Designing an antibody Fv against a polymer-forming cytoskeletal protein

Our target is a polymer-forming cytoskeletal protein from Alphaproteobacteria: MSEITYISKEVSVEGVLEADDLKVVVAGSFSGNINANEVILEEGSRFDGEVDARIIVIEGELKGKVKSYQLKVSETARVDGELQTNSIEVASGAEIAGSISRVS

We start from these heavy (HC) and light (LC) chains, each numbered sequentially: VH: EVQLQQSGPELVRPGASMKISCKASGYSLPRTRFNWVKQSHGKNLEWIGLIREKNGKPSYNQKFKGKATLTVDKSSSTAYMELLSLTSEDSAVYYCARQDYDRYKPDVMLYWGQGTTLTVSS VL: QAVVTQESALTTSPGETVTLTCRSSTGAIDELSELNWVQEKPDHLFTGLIGGVSKRFPGVPARFSGSLIGDKAALTITGAQTEDEAIYFCALRYGSHWVFGGGTKLTVL

Here is the predicted structure of the unmutated complex.
């Protein structure tokens, strides 16, 4: 239970979420920074800021920066920003504006 | 060069408790995780849990909650596992394995201790 | 409860290529899966080989490689050597937990 932080659909958060090596799921809105092992931006979510995790799955809207080891951009995703990762999977139907580069 | 040195073999009575130590030497990152693994009958491996050196927070396999307690002394880079209410089913070889967590790389339990044999006898 | 399944035993010869597999009961292993390949040599000598699907760590011989084959993870030894005789475990991460497979005993004759 305490290993997953879930931000529900009707919740808006501003700030810094430090989840160490745990999992964060965003169904609502988040503005700021998330640091975790795994972050899922669910379909319908809105994220504005920087997300930094080993595994990032984007199904919702992201504006800003992504830093990860593995990145999945799902068919429902709308991404505007800088994606820095070691590997990326982009589904047909995803929208990406910005840049993609390798994490060093 | 990373080395993990575990405390020596133990022979204990049923119902007792015992504590295994795992001391890391060599340079490591501050985000080290010490994993604990049980090897039964010379083959089967079960993950017991891990402890995060940075903040002392453990994660447990549900099977071992109440059986194992994990702690860490950050100043000496030593992890501890205490096993409670021992029975013959706890007889096994116990390993610590070090995981140097890096968010931008896959992780692995690369470095393992030599194992601690626990024998629980009546 | 997740179960991780591996071949119980395989036999190969020096110079041959051999592939060990690892299957999850909960679904396909894919590029997002967090797994380890670990080698146990005689005298309880455990060493990590591969992190994730394919990342070989420093000091691990180049003949060891990791990949995906269908729904399974695979460890391939290209040009097996007698010193590769060992038990090979895969471990998969489920949340914060790790589950080990039963291990594959590799014999090199």
């Amino acid at each position: 239970m305490s290993e997953i932080t879930y931000i529900s659909k009707e919740v808006s958060v501003e700030g810094v979420l430090e989840a160490d090596d745990l999992k964060v799921v965003v169904a609502g809105s988040f503005s700021g920074n998330i640091n975790a092992n795994e972050v899922i931006l669910e379909e319908g979510s809105r994220f504005d800021g920087e997300v930094d995790a080993r595994i990032i799955v984007i199904e919702g809207e992201l504006k800003g920066k992504v830093k990860s080891y593995q990145l999945k951009v799902s068919e429902t995703a709308r991404v505007d920003g800088e994606l820095q990762t070691n590997s990326i999977e982009v589904a047909s139907g995803a929208e990406i504006a910005g840049s993609i580069s390798r994490v060093s | 060069e990373v080395q993990l040195q575990q405390s020596g073999p133990e022979l204990v009575r049923p119902g007792a408790s015992m504590k295994i130590s795992c001391k890391a030497s060599g340079y490591s990152l501050p985000r080290t995780r010490f994993n604990w693994v049980k090897q039964s009958h010379g083959k089967n491996l079960e993950w017991i849990g891990l402890i995060r050196e940075k903040n002392g927070k453990p994660s447990y396999n549900q099977k071992f909650k109440g059986k194992a307690t994990l702690t860490v002394d950050k100043s000496s880079s030593t992890a501890y596992m205490e096993l409670l209410s021992l029975t013959s089913e706890d007889s096994a070889v116990y390993y610590c394995a070090r995981q140097d967590y890096d968010r931008y790389k896959p992780d692995v339990m690369l470095y393992w201790g030599q194992g601690t044999t626990l024998t629980v006898s009546s | 409860q997740a179960v991780v399944t591996q071949e119980s035993a395989l036999t190969t010869s020096p110079g041959e290529t051999v592939t060990l597999t690892c299957r999850s009961s909960t679904g396909a292993i894919d590029e997002l899966s967090e797994l380890n390949w670990v080698q146990e040599k005689p005298d309880h000598l455990f060493t990590g080989l591969i992190g994730g699907v394919s990342k070989r760590f420093p000091g691990v011989p180049a003949r060891f490689s990791g990949s995906l084959i269908g729904d399974k993870a695979a460890l391939t030894i290209t040009g097996a050597q007698t010193e590769d005789e060992a038990i090979y475990f895969c471990a998969l991460r489920y949340g914060s937990h790790w589950v080990f497979g039963g291990g594959t005993k590799l014999t090199v004759l």

Every structure and every effect of a sequence change here is computed, not measured.

Our first trial is HC Y104W, and at a quick pass it seems to hurt predicted binding. HC Tyr104, in CDR-H3, hydrogen-bonds to the target's Asp52 and rests against Asp52, Lys67 and Val103. With tryptophan, the model cannot place the binder reliably, so we have no new contacts to read. The starting design remains the incumbent, our best so far.

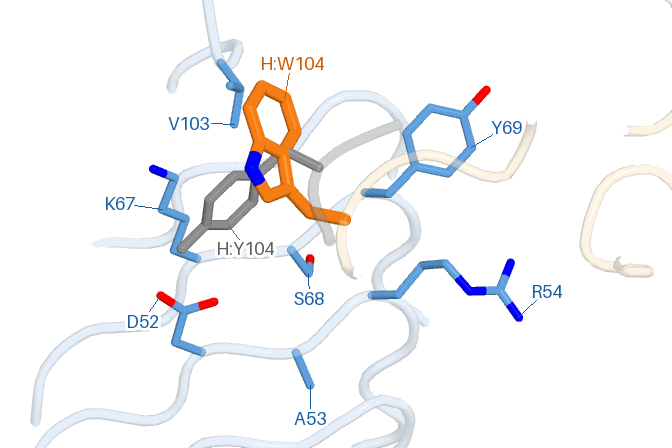
HC Y104W, old side chain gray and new orange, with target residues including Asp52, Lys67 and Val103 in blue. The close-ups each come from a single predicted structure, whose polar contacts are dashed; the text counts only contacts that most of the models share.

The short version for HC S28T, HC P106N and LC E34L together: likely better binding, as modelled. In CDR-H3, HC Asn106 keeps proline's contact with target Tyr69, and adds a hydrogen bond to target Arg54. In CDR-L1, LC Leu34 lies against that arginine, replacing glutamate's salt bridge to it and contact with target Ile55. HC position 28 has no lasting contact either way.

The pose also shifts. HC Arg31 gains a salt bridge to target Asp52, and HC Arg103 gains hydrogen bonds to target Asn35 and the Asp52 backbone, while HC Tyr101 loses its hold on target Asp21 and Asn37. We cannot credit any one swap, and all three carry forward.

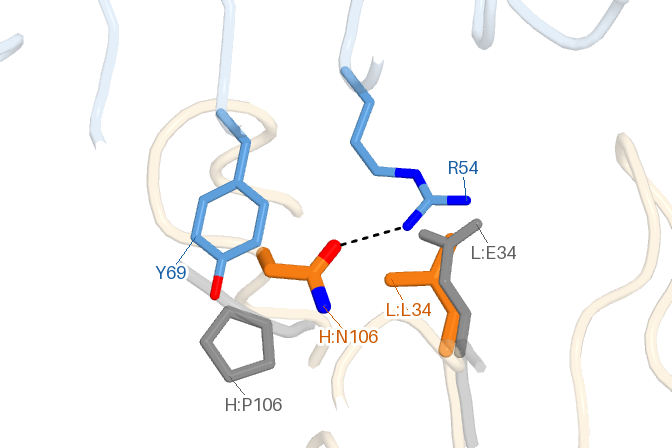
LC E34L and HC P106N beside target Arg54 and Tyr69, with the old binder laid onto the new pose.

Per the model, HC R33N probably lowers affinity sharply. This CDR-H1 arginine forms salt bridges with target Asp20 and Asp21, whereas asparagine offers just a hydrogen bond to Asp21. The binder moves, and HC Arg31 and Arg103 lose contacts too. I infer that this acidic loop favors a long, positive side chain. We keep the arginine.

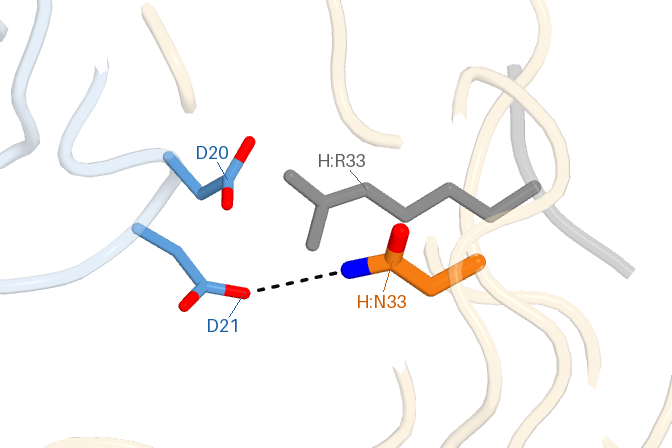
HC R33N with target Asp20 and Asp21.

The predicted verdict on HC Y101N is greatly reduced binding. HC Tyr101 now only grazes target Asn37 and Arg54, and asparagine only grazes target Asp20, which hardly explains the drop. HC Arg103 does lose its bond to target Asn35, so the tyrosine, which we keep, may support the shape of CDR-H3.

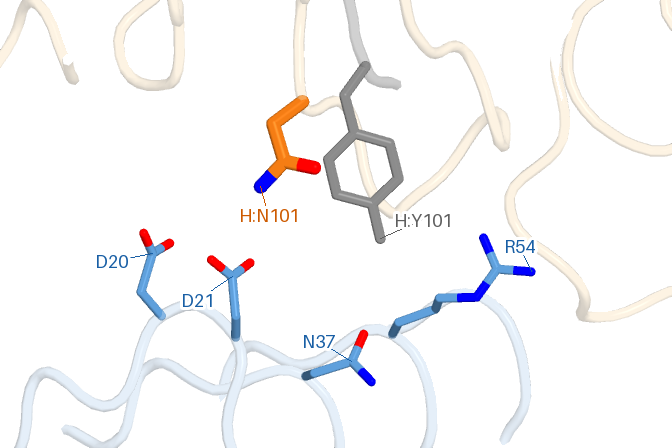
HC Y101N with target Asp20, Asp21, Asn37 and Arg54.

Relative to the incumbent, HC Q99E is predicted to bind better. The swap adds a negative charge at the base of CDR-H3 with little change in size. Neither residue steadily touches the target, so contacts do not explain the gain. HC Glu99 carries forward.

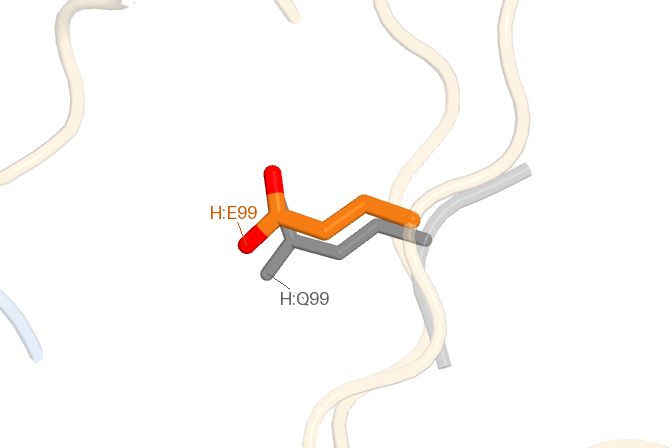
HC Q99E, with no target residue close enough to draw.

With HC M109E in place, modelled binding is stronger than for the incumbent. This CDR-H3 position also has no lasting target contact, before or after. An acid might help organize a loop carrying several positive charges, but that is conjecture. This variant becomes the incumbent.

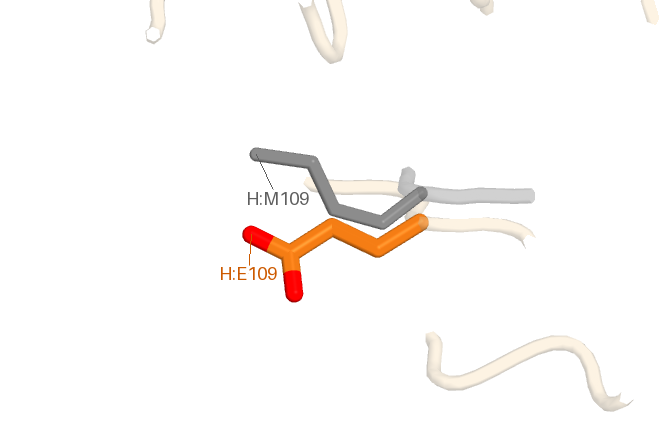
HC M109E, with no target residue within drawing range.

A quick pass on HC Y101L with LC G95H and S96N: they seem to hurt predicted binding badly. Leucine loses tyrosine's faint contacts. In CDR-L3, LC position 95 still brushes target Asp21, and LC position 96 still rests on it. Elsewhere, HC Arg31, HC Arg33 and LC Arg93 lose salt bridges to target Asp52, Asp20 and Asp21, respectively. That may explain the drop, but we cannot single out a swap, and none is kept.

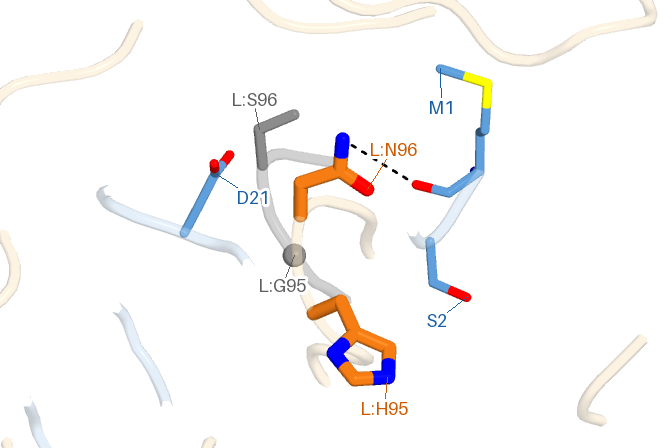
LC S96N and G95H with target Met1, Ser2 and Asp21.

The short version for HC D100N: likely no change in computed binding. Neither the aspartate nor its neutral counterpart holds onto the target, so this CDR-H3 charge appears dispensable. The incumbent stays.

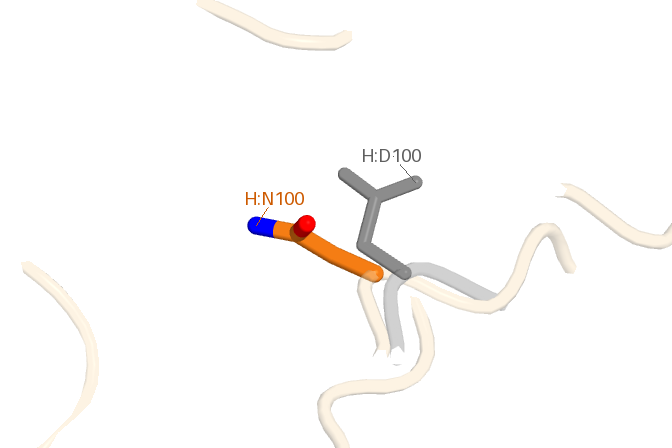
HC D100N, with no target residue near enough to show.

Per the model, HC Y104S probably costs a great deal of affinity. The incumbent's tyrosine lies against target Asp52, Lys67, Ser68 and Val103, and hydrogen-bonds to Asp52. Serine loses Asp52 while keeping the others, presumably because its hydroxyl cannot reach as far. HC Arg31 loses its bridge to that aspartate as well. We discard the swap.

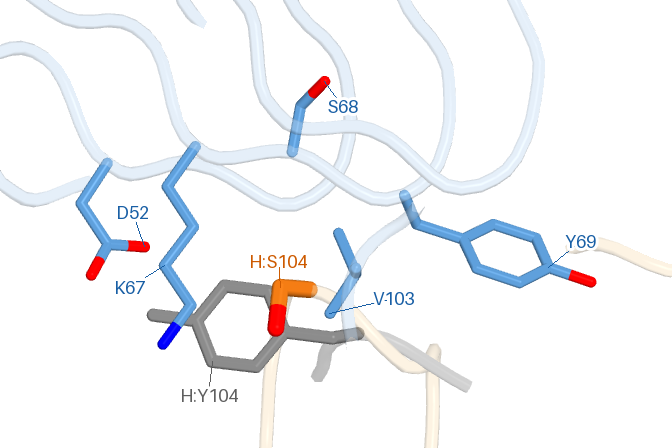
HC Y104S with target Asp52, Lys67, Ser68 and Val103.

The computed verdict on HC Y104N is much reduced binding. Asparagine preserves the hydrogen bond to target Asp52, but its packing shrinks to target Lys67 alone. That bond is apparently not enough by itself, and tyrosine stays.

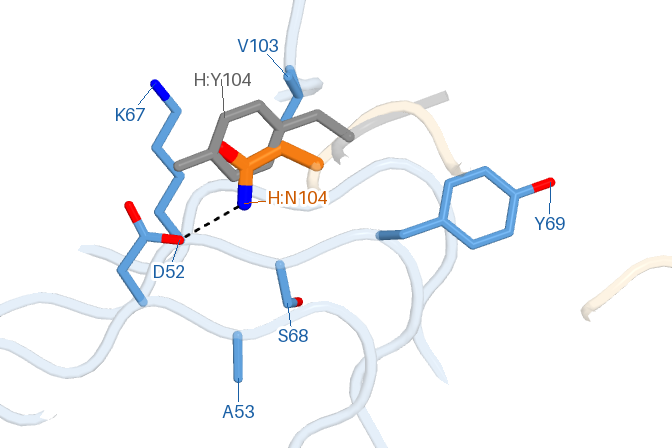
HC Y104N with target Asp52, Lys67, Ser68 and Val103.

Relative to the incumbent, HC Y104T is expected to bind far worse. Like serine, threonine touches target Lys67, Ser68 and Val103 but misses Asp52. HC Arg31 and Arg103 also lose their salt bridges to target Asp20, suggesting that the disturbance spreads. The incumbent stands.

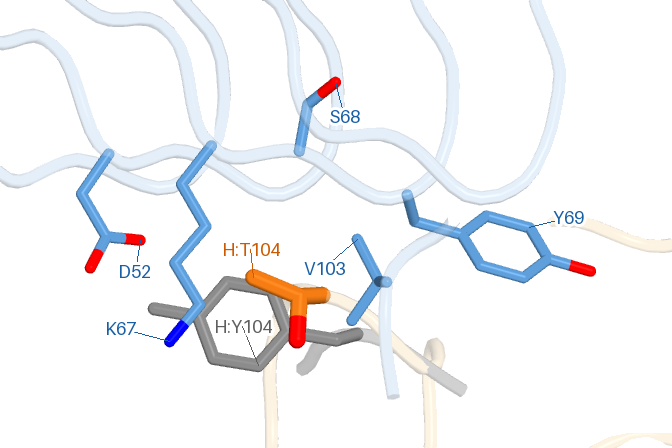
HC Y104T with target Asp52, Lys67, Ser68 and Val103.

With HC R31V, HC R103Y and LC G95A in place, predicted binding is far weaker than for the incumbent. Valine gives up HC Arg31's salt bridges to target Asp20 and Asp52. HC Arg103 bridges those same acids and hydrogen-bonds to target Asn35 and nearby backbone; tyrosine manages only hydrogen bonds to target Asp20 and contact with target Ala36. LC Ala95, like glycine, merely skims the target. Losing positive charge beside acids is a plausible cause, though no swap is isolated. We keep none.

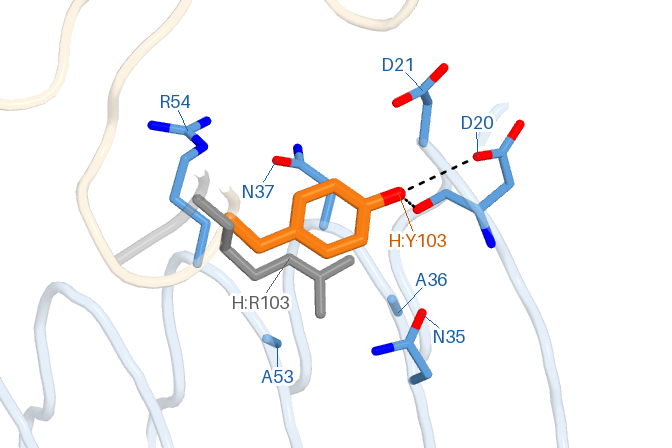
HC R103Y with target Asp20, Asn35, Ala36 and Arg54.

Per the model, combining HC N55T, Y104F and N106P probably lowers affinity steeply. Phenylalanine lacks tyrosine's hydroxyl, and loses target Asp52 and Val103. Proline still meets target Tyr69 but drops asparagine's hydrogen bond to target Arg54. HC position 55, in CDR-H2, has no lasting contact either way. Either lost bond could matter, and the set is dropped.

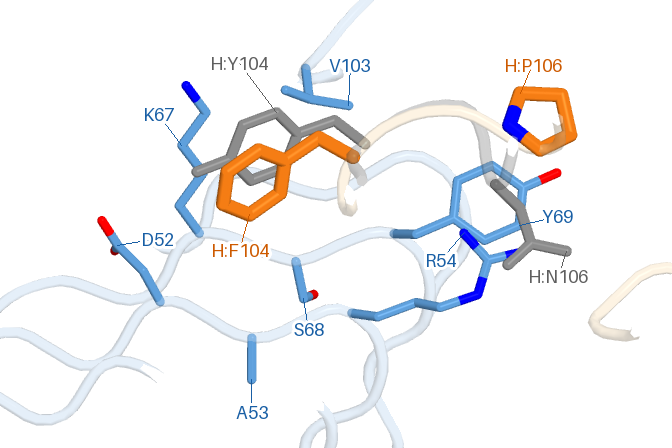
HC Y104F and N106P with target Asp52, Arg54, Lys67 and Tyr69.

The modelled verdict on HC Y104N with LC R93K and G95A is greatly reduced binding. In CDR-L3, lysine preserves arginine's salt bridge to target Asp21, and alanine stays marginal. HC Asn104 again loses most of tyrosine's packing. That swap already fares badly alone, and the LC swaps do not rescue it. The incumbent remains.

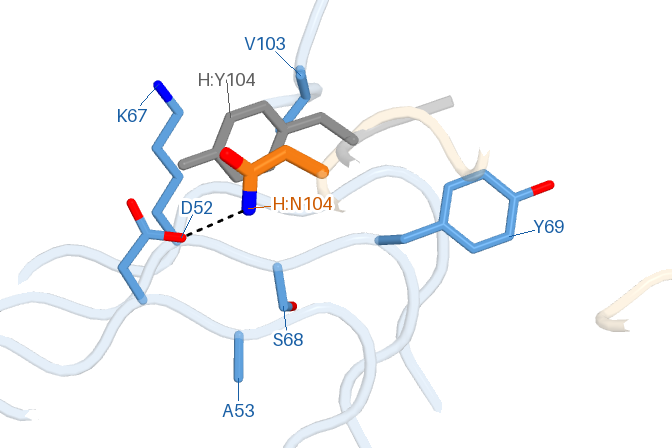
HC Y104N near target Asp52, Lys67, Ser68 and Val103.

Relative to the incumbent, HC R103Y and N106W with LC S96R are predicted to bind far worse. They replace HC Arg103's polar network, HC Asn106's bond to target Arg54 and LC Ser96's contact with target Asp21. No dependable placement emerges, so I cannot say what the new side chains do. None carries forward.

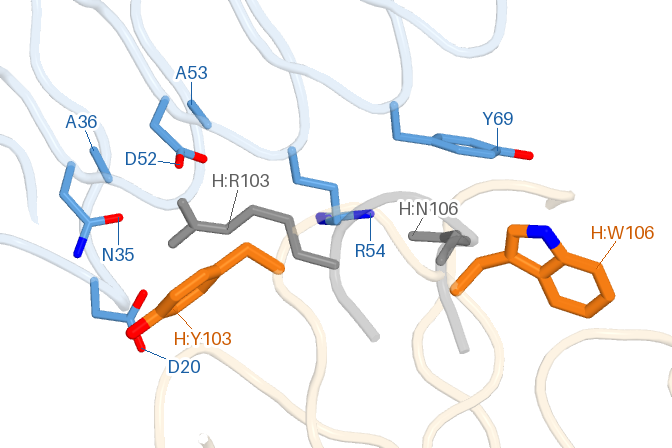
HC R103Y and N106W laid onto the earlier design's pose, with target Asp20, Asp52, Arg54 and Tyr69.

With HC Y101H in place, computed binding is much weaker than for the incumbent. Histidine brushes target Asp20 and Asp21 instead of Asn37 and Arg54. Meanwhile HC Arg31 loses target Asp52, and HC Arg103 loses bonds to target Asn35 and the Asp20 backbone. This again suggests an indirect, supporting role for the tyrosine, which stays.

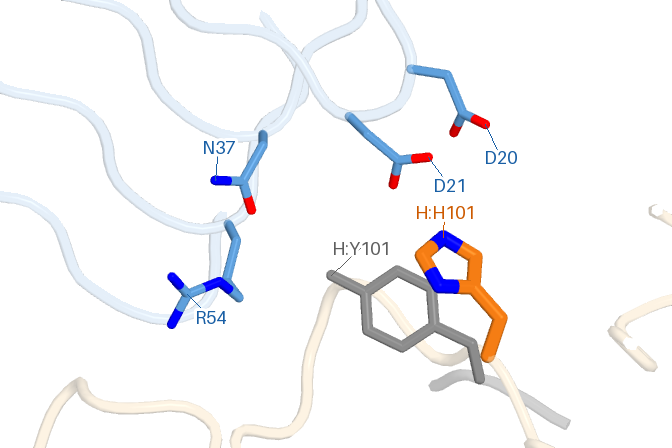
HC Y101H with target Asp20, Asp21, Asn37 and Arg54.

A quick pass on HC Y104W, now in the current incumbent: it seems to hurt predicted binding severely. Tryptophan reproduces tyrosine's packing and its hydrogen bond to target Asp52, and only HC Arg103's bond to the target's Asp20 backbone disappears. The contacts do not explain so large a drop, though the bulkier ring may fit less comfortably. We keep tyrosine.

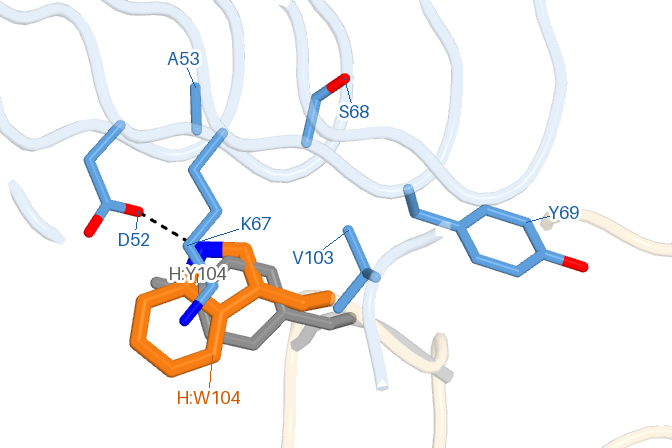
HC Y104W with target Asp52, Lys67, Ser68 and Val103.

The best design overall thus carries HC S28T, Q99E, P106N and M109E, plus LC E34L. Its interface is confidently modelled, and it is predicted to bind far better than the start.

Here is its sequence: VH: EVQLQQSGPELVRPGASMKISCKASGYTLPRTRFNWVKQSHGKNLEWIGLIREKNGKPSYNQKFKGKATLTVDKSSSTAYMELLSLTSEDSAVYYCAREDYDRYKNDVELYWGQGTTLTVSS VL: QAVVTQESALTTSPGETVTLTCRSSTGAIDELSLLNWVQEKPDHLFTGLIGGVSKRFPGVPARFSGSLIGDKAALTITGAQTEDEAIYFCALRYGSHWVFGGGTKLTVL

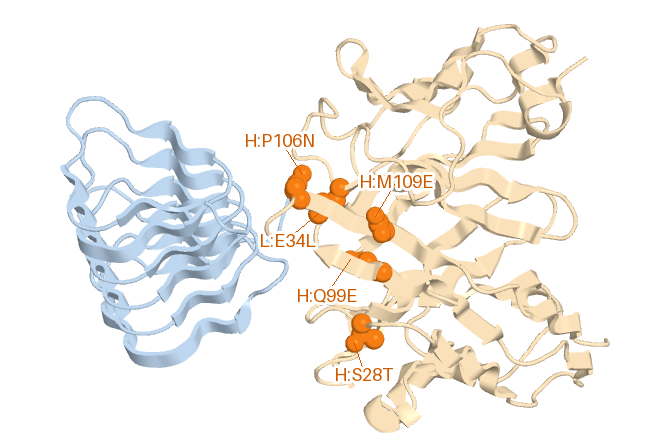
The whole final complex, target pale blue and binder pale orange, with side chains that differ from the start as orange spheres.

So what does this target want? The predictions favor long, positive side chains facing its Asp20, Asp21 and Asp52, supplied by HC Arg31, Arg33, Arg52 and Arg103 and by LC Arg93. They favor tyrosine specifically at HC 104, hydrogen-bonding to target Asp52 while lying against target Lys67, Ser68 and Val103. At target Arg54 and Tyr69, the favored design offers a small hydrogen-bonding side chain, HC Asn106, and the backbone and hydrophobic side chain of LC Leu32, though neither is tested alone. Away from direct contact, the predictions prefer glutamate at HC 99 and 109.

They argue against neutralizing the interface arginines, against smaller or larger substitutes for HC Tyr104, and against replacing HC Tyr101 just because it makes so little contact.